The target is a C-type lysozyme inhibitor domain-containing protein from Rhodobacterales.

Target sequence: MQKTLTLTLTLATLISTATVAVADRAMVSDHGVVYSETAFDSGSRLVRANETITLTDRCTAKIDGKGNGSWRWNAGGTEVTVGTYAVRFDDVPLISMMACAS

Starting nanobody, numbered sequentially along the chain: QVQLVESGGGLVQAGGSLRLSCAASGRTFLINSMGWFRQAPGKEREIVGAISWPFGKTYYADSVRGRVTISRDYAQNTVYLQMNSLKPEDTAVYYCAASPTARIKYMLNEAYIPYWGQGTQVTVSS

Predicted complex (target, then binder):
């Protein structure tokens, strides 16, 4: 649910009235995969074709279709881990500063 | 989205000190780095220094190294530029800049910095 609310949506070219949600920025993995990042109150969501990663300020992560895991950041960047699957980023997600530092 | 307002500029004698402030408002959780740039008359805008708080890094341009300090308020909405031993060549409009990046290296290229203040004039007289 977005604040700019009434509702609601996500795309540039629309025939009906909907709230267009845009990403706050691009977030690029260490392997060059581009995610659209959108911050919310307690976390951040990273979206690309066929993959949605949800990160929280409680250091939890969810990857749709892969399950739940965790994430952390330090001077080397950000790592998201779900089971044996991992995604790494050079930058940090748009989450409250100091959350989940290691 | 994010608004930046500089204050603290003015006229100061050479050898003096001045402290600039930059207050951020709006969606400030989007900011992980802030910095100061300056533009003297007839010159290109140049970085003065920058700070990234997730990684605790600072950068200062060689022209000001040892004479300036960037610091951040506990509340994370304000950064300061303390300038000491001011010289006439420090005369410029000083701009606050802010970015979502946590990496200070991405503050060095102003073309990728999305948020800018209006600028505050600093004039150093002899």
């Amino acid at each position: 649910m977005q604040k700019t609310l009434t509702l609601t949506l996500t795309l540039a070219t629309l025939i009906s009235t909907a709230t267009v949600a845009v990403a706050d920025r691009a977030m690029v993995s260490d392997h060059g995969v581009v995610y659209s990042e959108t911050a919310f109150d307690s976390g951040s969501r990273l979206v690309r074709a066929n993959e949605t990663i949800t990160l929280t300020d409680r250091c939890t992560a969810k990857i749709d279709g892969k399950g739940n895991g965790s994430w952390r950041w330090n001077a080397g960047g950000t790592e998201v881990t779900v089971g044996t699957y991992a995604v790494r980023f050079d930058d940090v997600p748009l989450i409250s500063m100091m959350a989940c530092a290691s | 989205q994010v608004q930046l307002v500089e204050s603290g500029g003015g006229l100061v004698q050479a050898g003096g000190s001045l402290r600039l402030s930059c207050a951020a408002s709006g969606r400030t959780f989007l900011i992980n780095s802030m910095g100061w740039f300056r533009q003297a008359p007839g010159k290109e805008r140049e970085i003065v220094g920058a700070i990234s708080w997730p990684f605790g890094k600072t950068y200062y341009a060689d022209s000001v190294r040892g004479r300036v300090t960037i610091s951040r308020d506990y509340a994370q909405n304000t950064v300061y530029l303390q300038m000491n031993s001011l010289k006439p060549e420090d005369t410029a409009v000083y701009y606050c800049a802010a970015s979502p990046t946590a990496r200070i290296k991405y503050m060095l290229n102003e073309a990728y910095i999305p948020y800018w203040g209006q600028g505050t004039q600093v004039t150093v007289s002899s």

All structures and binding outcomes described here are computed, not measured.

The first design carries A102G in the binder's CDR3, where A102 makes a backbone hydrogen bond to target D91 and rests against V92. Compared with the starting nanobody, A102G is predicted to leave binding about the same, and it is not kept. Glycine only grazes D91, so the weaker contact appears to cost little.

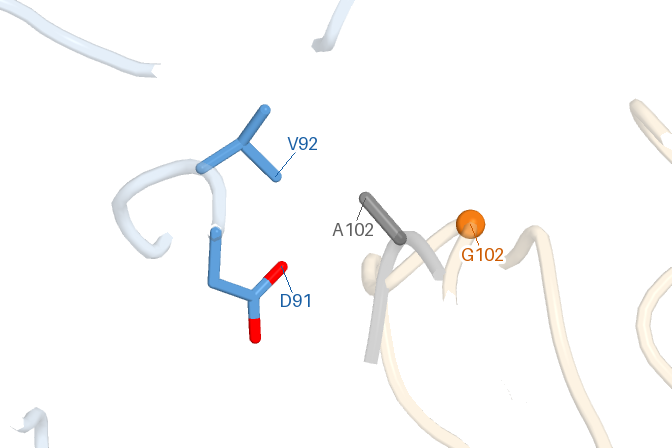
Binder substitution A102G beside target D91 and V92, with the old side chain in gray, the new one in orange and target residues in blue. In every panel, a dashed line is a polar contact in that particular model; the text follows the consensus of the predictions, so the two can differ.

R27W replaces a CDR1 arginine that brushes target D24 and A39. Predicted binding is essentially unchanged, and arginine stays. Tryptophan makes only slight contact with A39, suggesting that this position is peripheral in the starting complex.

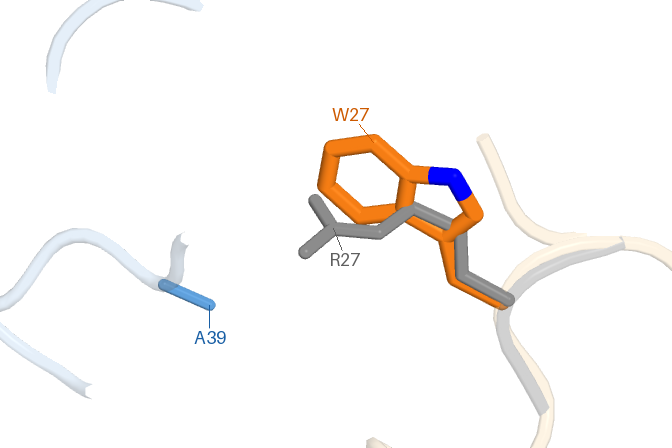
R27W near target A39, with the old binder laid onto the new pose.

N32I alters a CDR1 asparagine that lightly touches target V92. The computed verdict is neutral, and the substitution is set aside. The binder shifts, bringing I32 against target M97 and its own W53 against target M98, but these hydrophobic contacts yield no net gain.

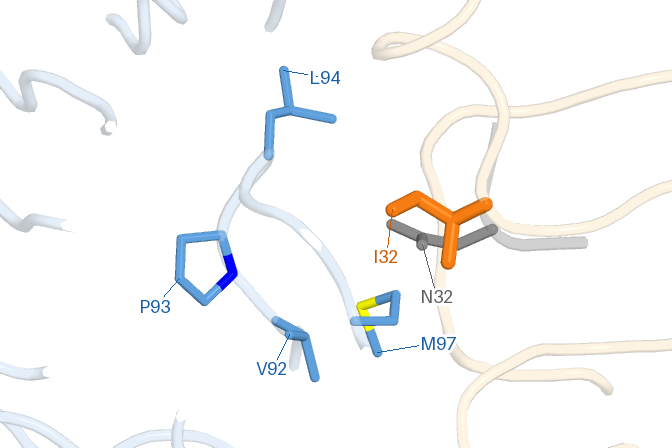
N32I with target V92, P93, L94 and M97.

R27N/P100Y changes binder R27, at the edge of target D24 and A39, and the CDR3 proline that lies against target R25 and L94. Predicted binding deteriorates, and the pair is dropped. No reliable bound arrangement emerges, so contacts cannot explain the loss or assign it to either substitution.

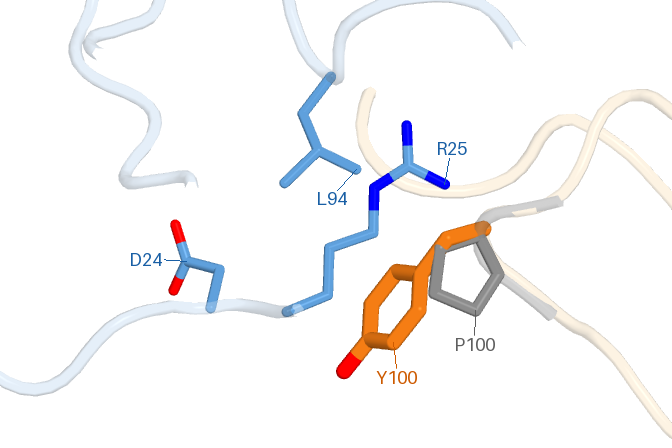
P100Y with target D24, R25 and L94.

F55P removes a CDR2 aromatic ring that sits against target W73, N74 and A75. Relative to the best design so far, still the starting sequence, it is predicted to give a poorer binder. Its placement on the target is uncertain, and either the missing ring or proline's backbone constraint could be responsible.

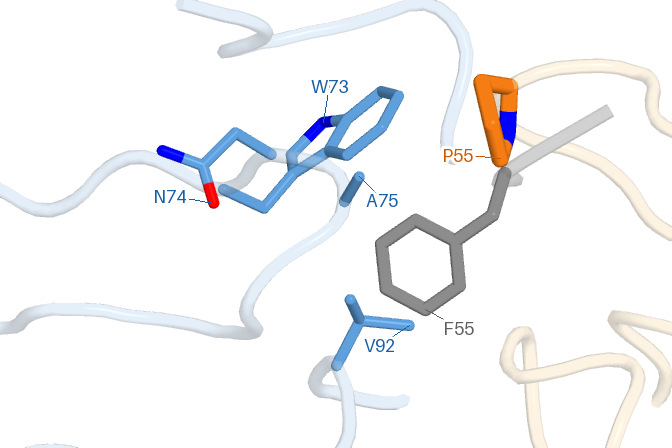
F55P with target W73, N74, A75 and V92.

R27K/T101K puts lysines in place of the peripheral binder R27 and of T101, a CDR3 residue hydrogen bonded to target D91. Modelled binding is about unchanged, and neither is kept. In a shifted pose, K27 has no persistent contact and K101 only skims target R25 and D91. Binder P100 gains a backbone hydrogen bond to R25 while binder Y106 loses its bond to target D90, so gains and losses may cancel.

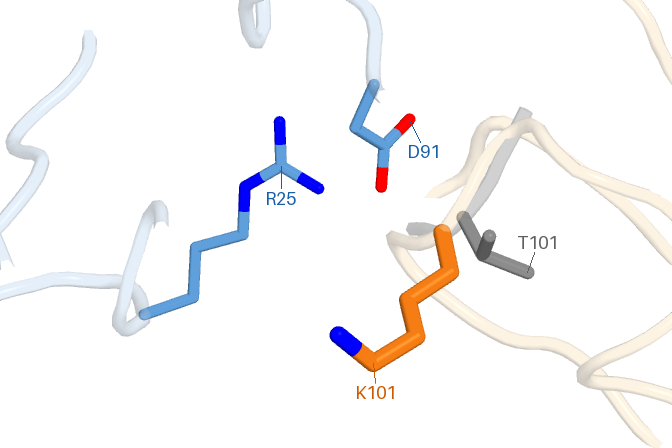
T101K with target R25 and D91.

F55A trims the binder's ring beside target W73, N74 and A75 to a methyl group. The predicted effect is unfavorable, and phenylalanine stays. The complex is again poorly defined. Since alanine lacks proline's backbone constraint, loss of aromatic packing is the simplest explanation for both results.

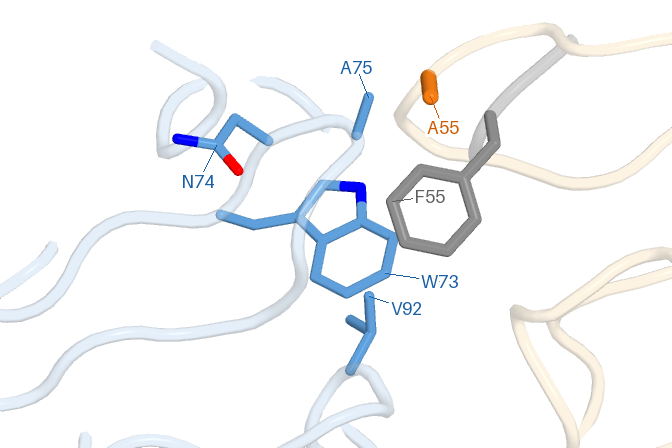
F55A with target W73, N74, A75 and V92.

T101R/A102M enlarges two CDR3 residues that hydrogen bond to target D91, the alanine also touching V92. Binding is expected to weaken, and the pair is discarded. There is no dependable pose to inspect. The long side chains may crowd this close approach, but their effects cannot be separated.

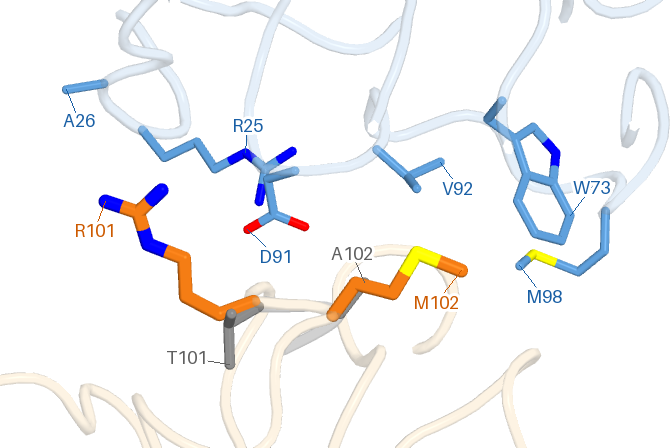
T101R/A102M with target residues including R25, D91 and V92.

W53F shrinks a CDR2 aromatic residue that leans on target M97. Against the best design so far, it is predicted to make a far better binder and is carried forward. F53 has no stable target contact, while binder P100 gains a backbone hydrogen bond to target R25 and binder Y106 loses its bond to target D90. That same exchange accompanies the neutral R27K/T101K, so it does not explain the large gain. The smaller ring may let the neighboring loops seat more easily.

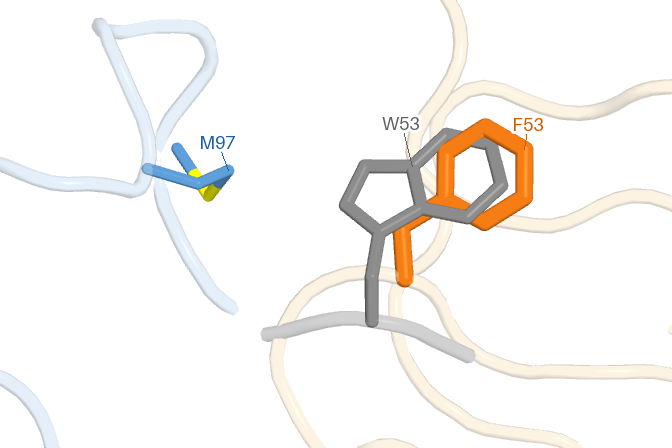
W53F with target M97.

On the W53F background, P100D/T101S replaces the proline that contacts target R25 and L94 and the threonine bonded to target D91. Predicted binding improves, and both substitutions are kept. D100 retains the backbone bond and packing with R25 but leaves L94, and S101 preserves the bond to D91. Binder F29 gains contact with target F40, while binder K105 loses its salt bridge to target D90. An acid near R25 and a compact hydroxyl near D91 are both plausible fits, though neither can be credited alone.

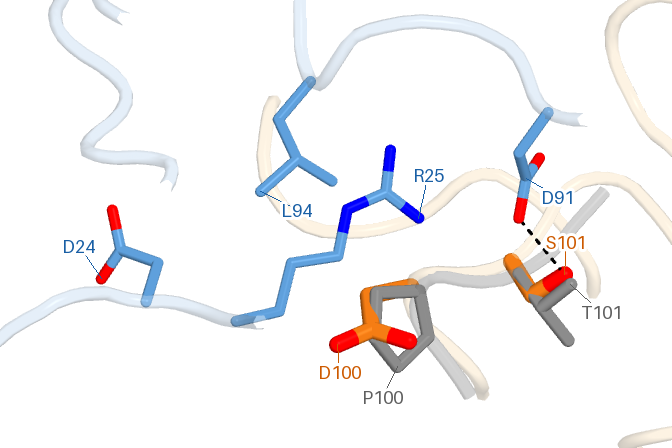
P100D/T101S with target D24, R25, D91 and L94.

P54T changes a CDR2 proline nestled against target W73 and V92. The computed verdict is strongly unfavorable, and proline stays. Threonine touches the same residues, but CDR1 loosens: binder R27 and N32 lose hydrogen bonds to the backbones of target A39 and V92, respectively, and binder F29 leaves target F40. Proline's rigidity may help position the binder well beyond its own contacts.

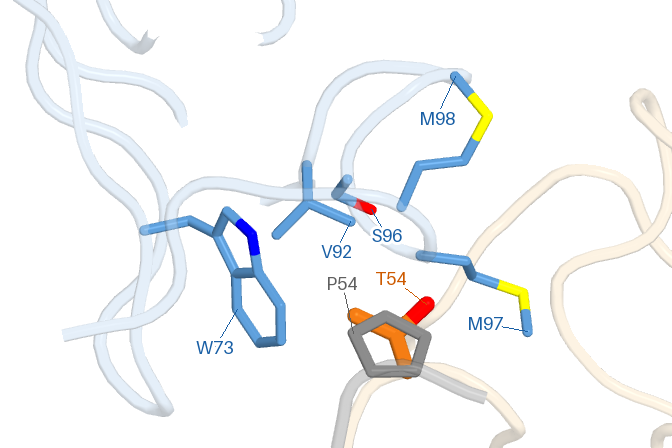
P54T with target W73, V92, S96, M97 and M98.

S101R replaces the binder serine that hydrogen bonds to target D91. Modelled binding deteriorates, and serine is retained. Arginine forms a salt bridge with D91 and a hydrogen bond to the backbone of target A26, but approaches the positively charged target R25. Binder F29 and R103 also lose their packing against target F40 and D90, respectively. Repulsion and bulk probably outweigh the new bonds.

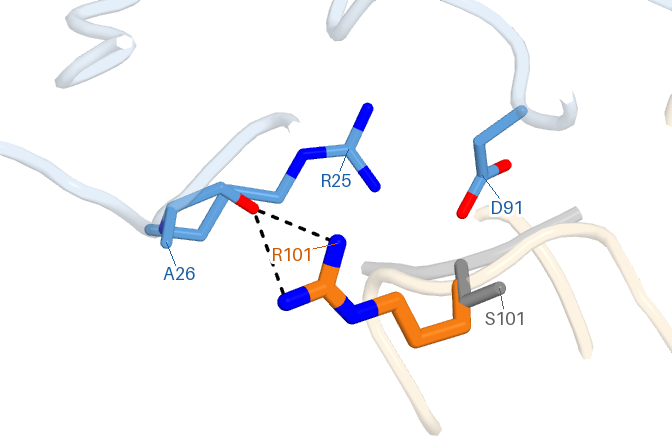
S101R with target R25, A26 and D91.

D100E lengthens the binder aspartate that lies against target R25 and shares a backbone hydrogen bond with it. Compared with the best design so far, it is predicted to bind more weakly and is not adopted. Glutamate keeps the backbone bond but rests on target L94 instead of R25, suggesting that reach matters here as well as charge.

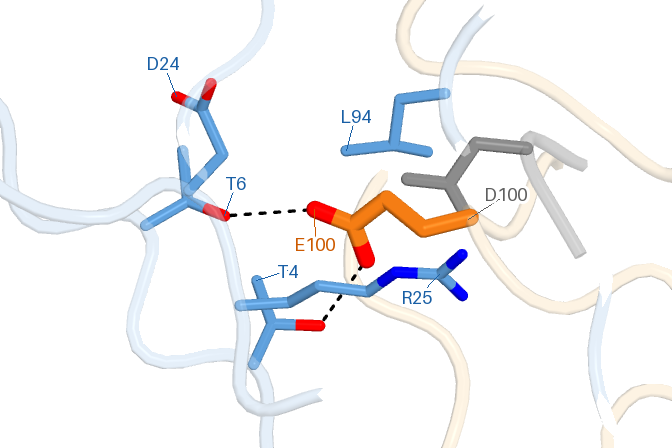
D100E with target residues including D24, R25 and L94.

S99G removes a CDR3 side chain that has no lasting contact with the target. Predicted binding improves, and the substitution joins W53F/P100D/T101S. Glycine makes no steady contact either, but the adjacent binder D100 now forms a salt bridge with target R25. Added backbone freedom may let the aspartate turn toward its partner.

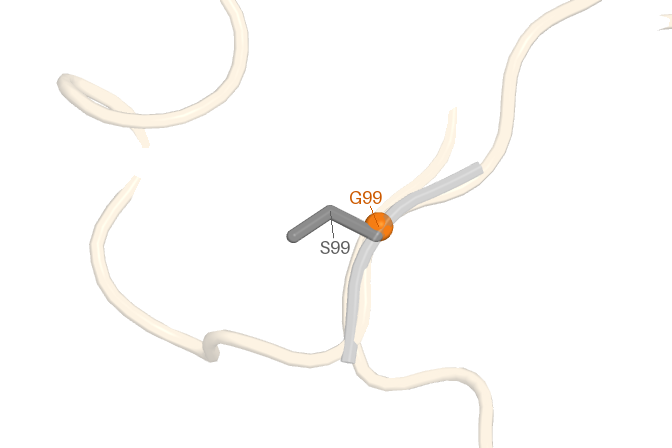
S99G in the binder, with no target residue close enough to be drawn.

A102Y places an aromatic ring at the binder alanine that touches target V92 and makes a backbone bond to D91. The prediction is strongly unfavorable, and alanine stays. The binder cannot be placed with confidence. Limited room is a likely cause, consistent with the tolerance of glycine and the poorer result for the design containing A102M.

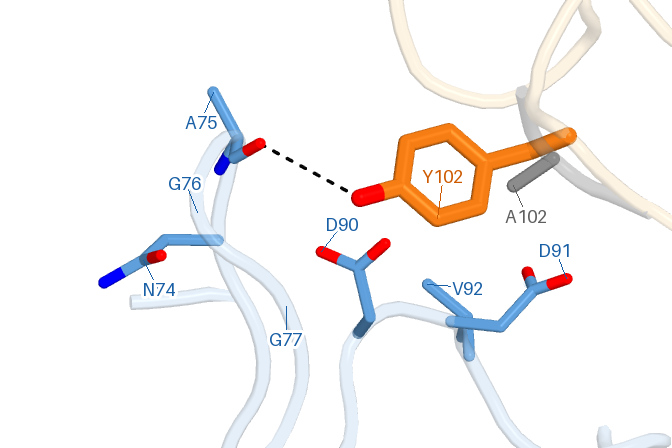
A102Y with target N74 to G77 and D90 to V92.

N32W enlarges the CDR1 asparagine, which now hydrogen bonds to the backbones of target V92 and P93. Computed binding declines, and the substitution is dropped. Tryptophan keeps these bonds and adds packing against target V92 and M97, but binder P54 loses contact with V92 and the salt bridge from binder D100 to target R25 disappears. Accommodating the large ring apparently disturbs other parts of the interface.

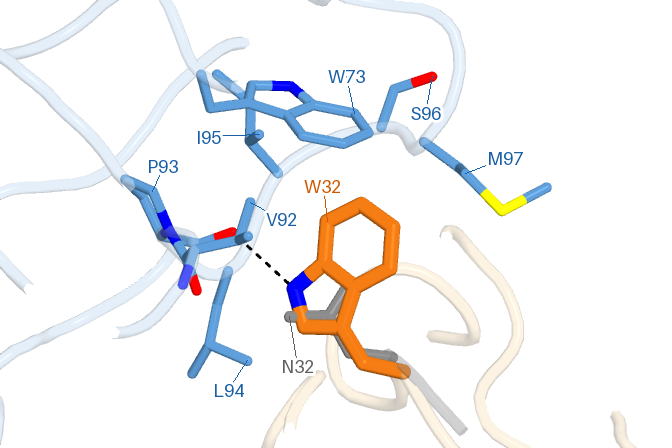
N32W with target W73 and V92 to M97.

N32F/F55M changes the same backbone-binding asparagine along with the binder phenylalanine that covers target W73, N74, A75 and V92. Against the best design so far, the pair is predicted to give a far poorer binder and is rejected. F32 lies along target V92, P93, L94 and M97 without the hydrogen bonds, and M55 retains only target A75. Binder F29 leaves target F40 and D41, and binder P54 leaves V92. Lost polar bonds and reduced aromatic coverage may both contribute.

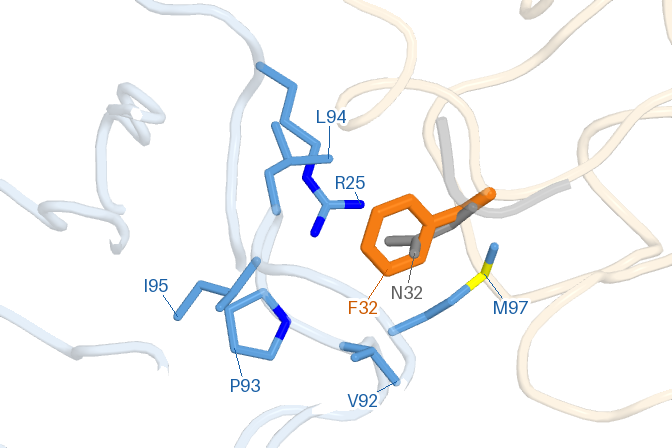
N32F with target R25, V92 to I95 and M97.

S101K exchanges the binder hydroxyl bonded to target D91 for a long, positive side chain. Predicted binding is sharply reduced, and serine stays. Lysine only grazes target R25 and D91. Binder F29 loses target F40 and D41, and binder N32 loses its bond to the target P93 backbone. Because lysine is tolerated in R27K/T101K, the penalty seems to depend on context, perhaps on the closer pairing of CDR3 with R25 in this background.

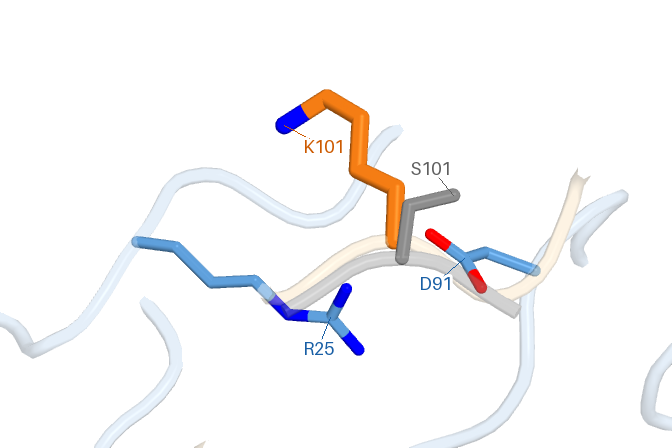
S101K with target R25 and D91.

F29T removes a CDR1 ring that lies across target A39, F40 and D41. The modelled verdict is neutral, and the best design so far stands. Threonine contacts target S96 instead. Although several poorer designs lose the F29 contacts, this result suggests that their loss need not be the cause.

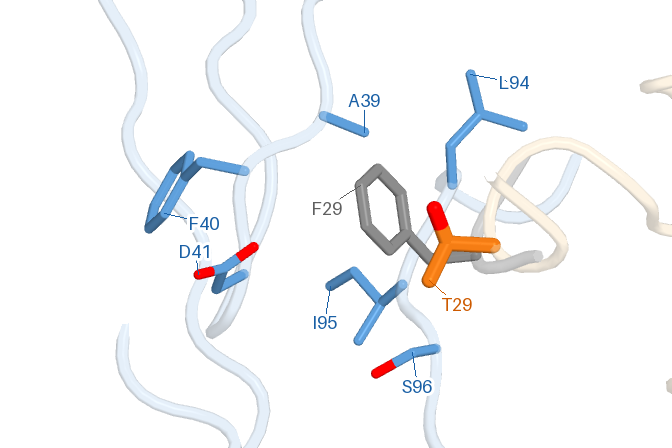
F29T with target A39 to D41 and L94 to S96.

The best design overall carries W53F/S99G/P100D/T101S. It is predicted to bind far better than the starting nanobody, and its interface is modelled with confidence.

Final sequence: QVQLVESGGGLVQAGGSLRLSCAASGRTFLINSMGWFRQAPGKEREIVGAISFPFGKTYYADSVRGRVTISRDYAQNTVYLQMNSLKPEDTAVYYCAAGDSARIKYMLNEAYIPYWGQGTQVTVSS

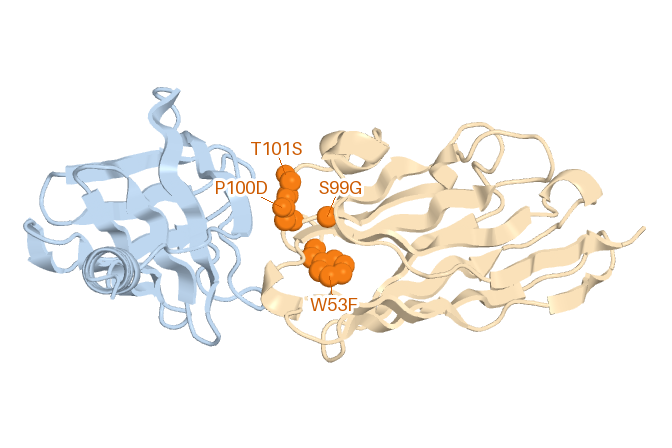
The whole final complex, with the target in pale blue, the binder in pale orange and side chains that differ from the start as orange spheres.

The predictions favor a binder whose CDR3 meets the target's charged residues with side chains of suitable length. Binder D100 pairs with target R25, apparently helped by glycine at position 99. The small binder residues S101 and A102 hydrogen bond to target D91, and binder R103, which is never varied, forms a salt bridge with target D90. In CDR2, the favored combination is a rigid P54 and an aromatic F55 against target W73 and V92, with phenylalanine rather than tryptophan at position 53. In CDR1, a compact, polar N32 suits the backbone of target V92 and P93, while binder positions 27 and 29 appear more tolerant.

Within this arrangement, the predictions argue against glutamate at binder position 100, long positive side chains at 101, bulky rings at 32 or 102, and replacement of P54 or F55. Extra local contacts bring no expected benefit when they come at the expense of the fit elsewhere.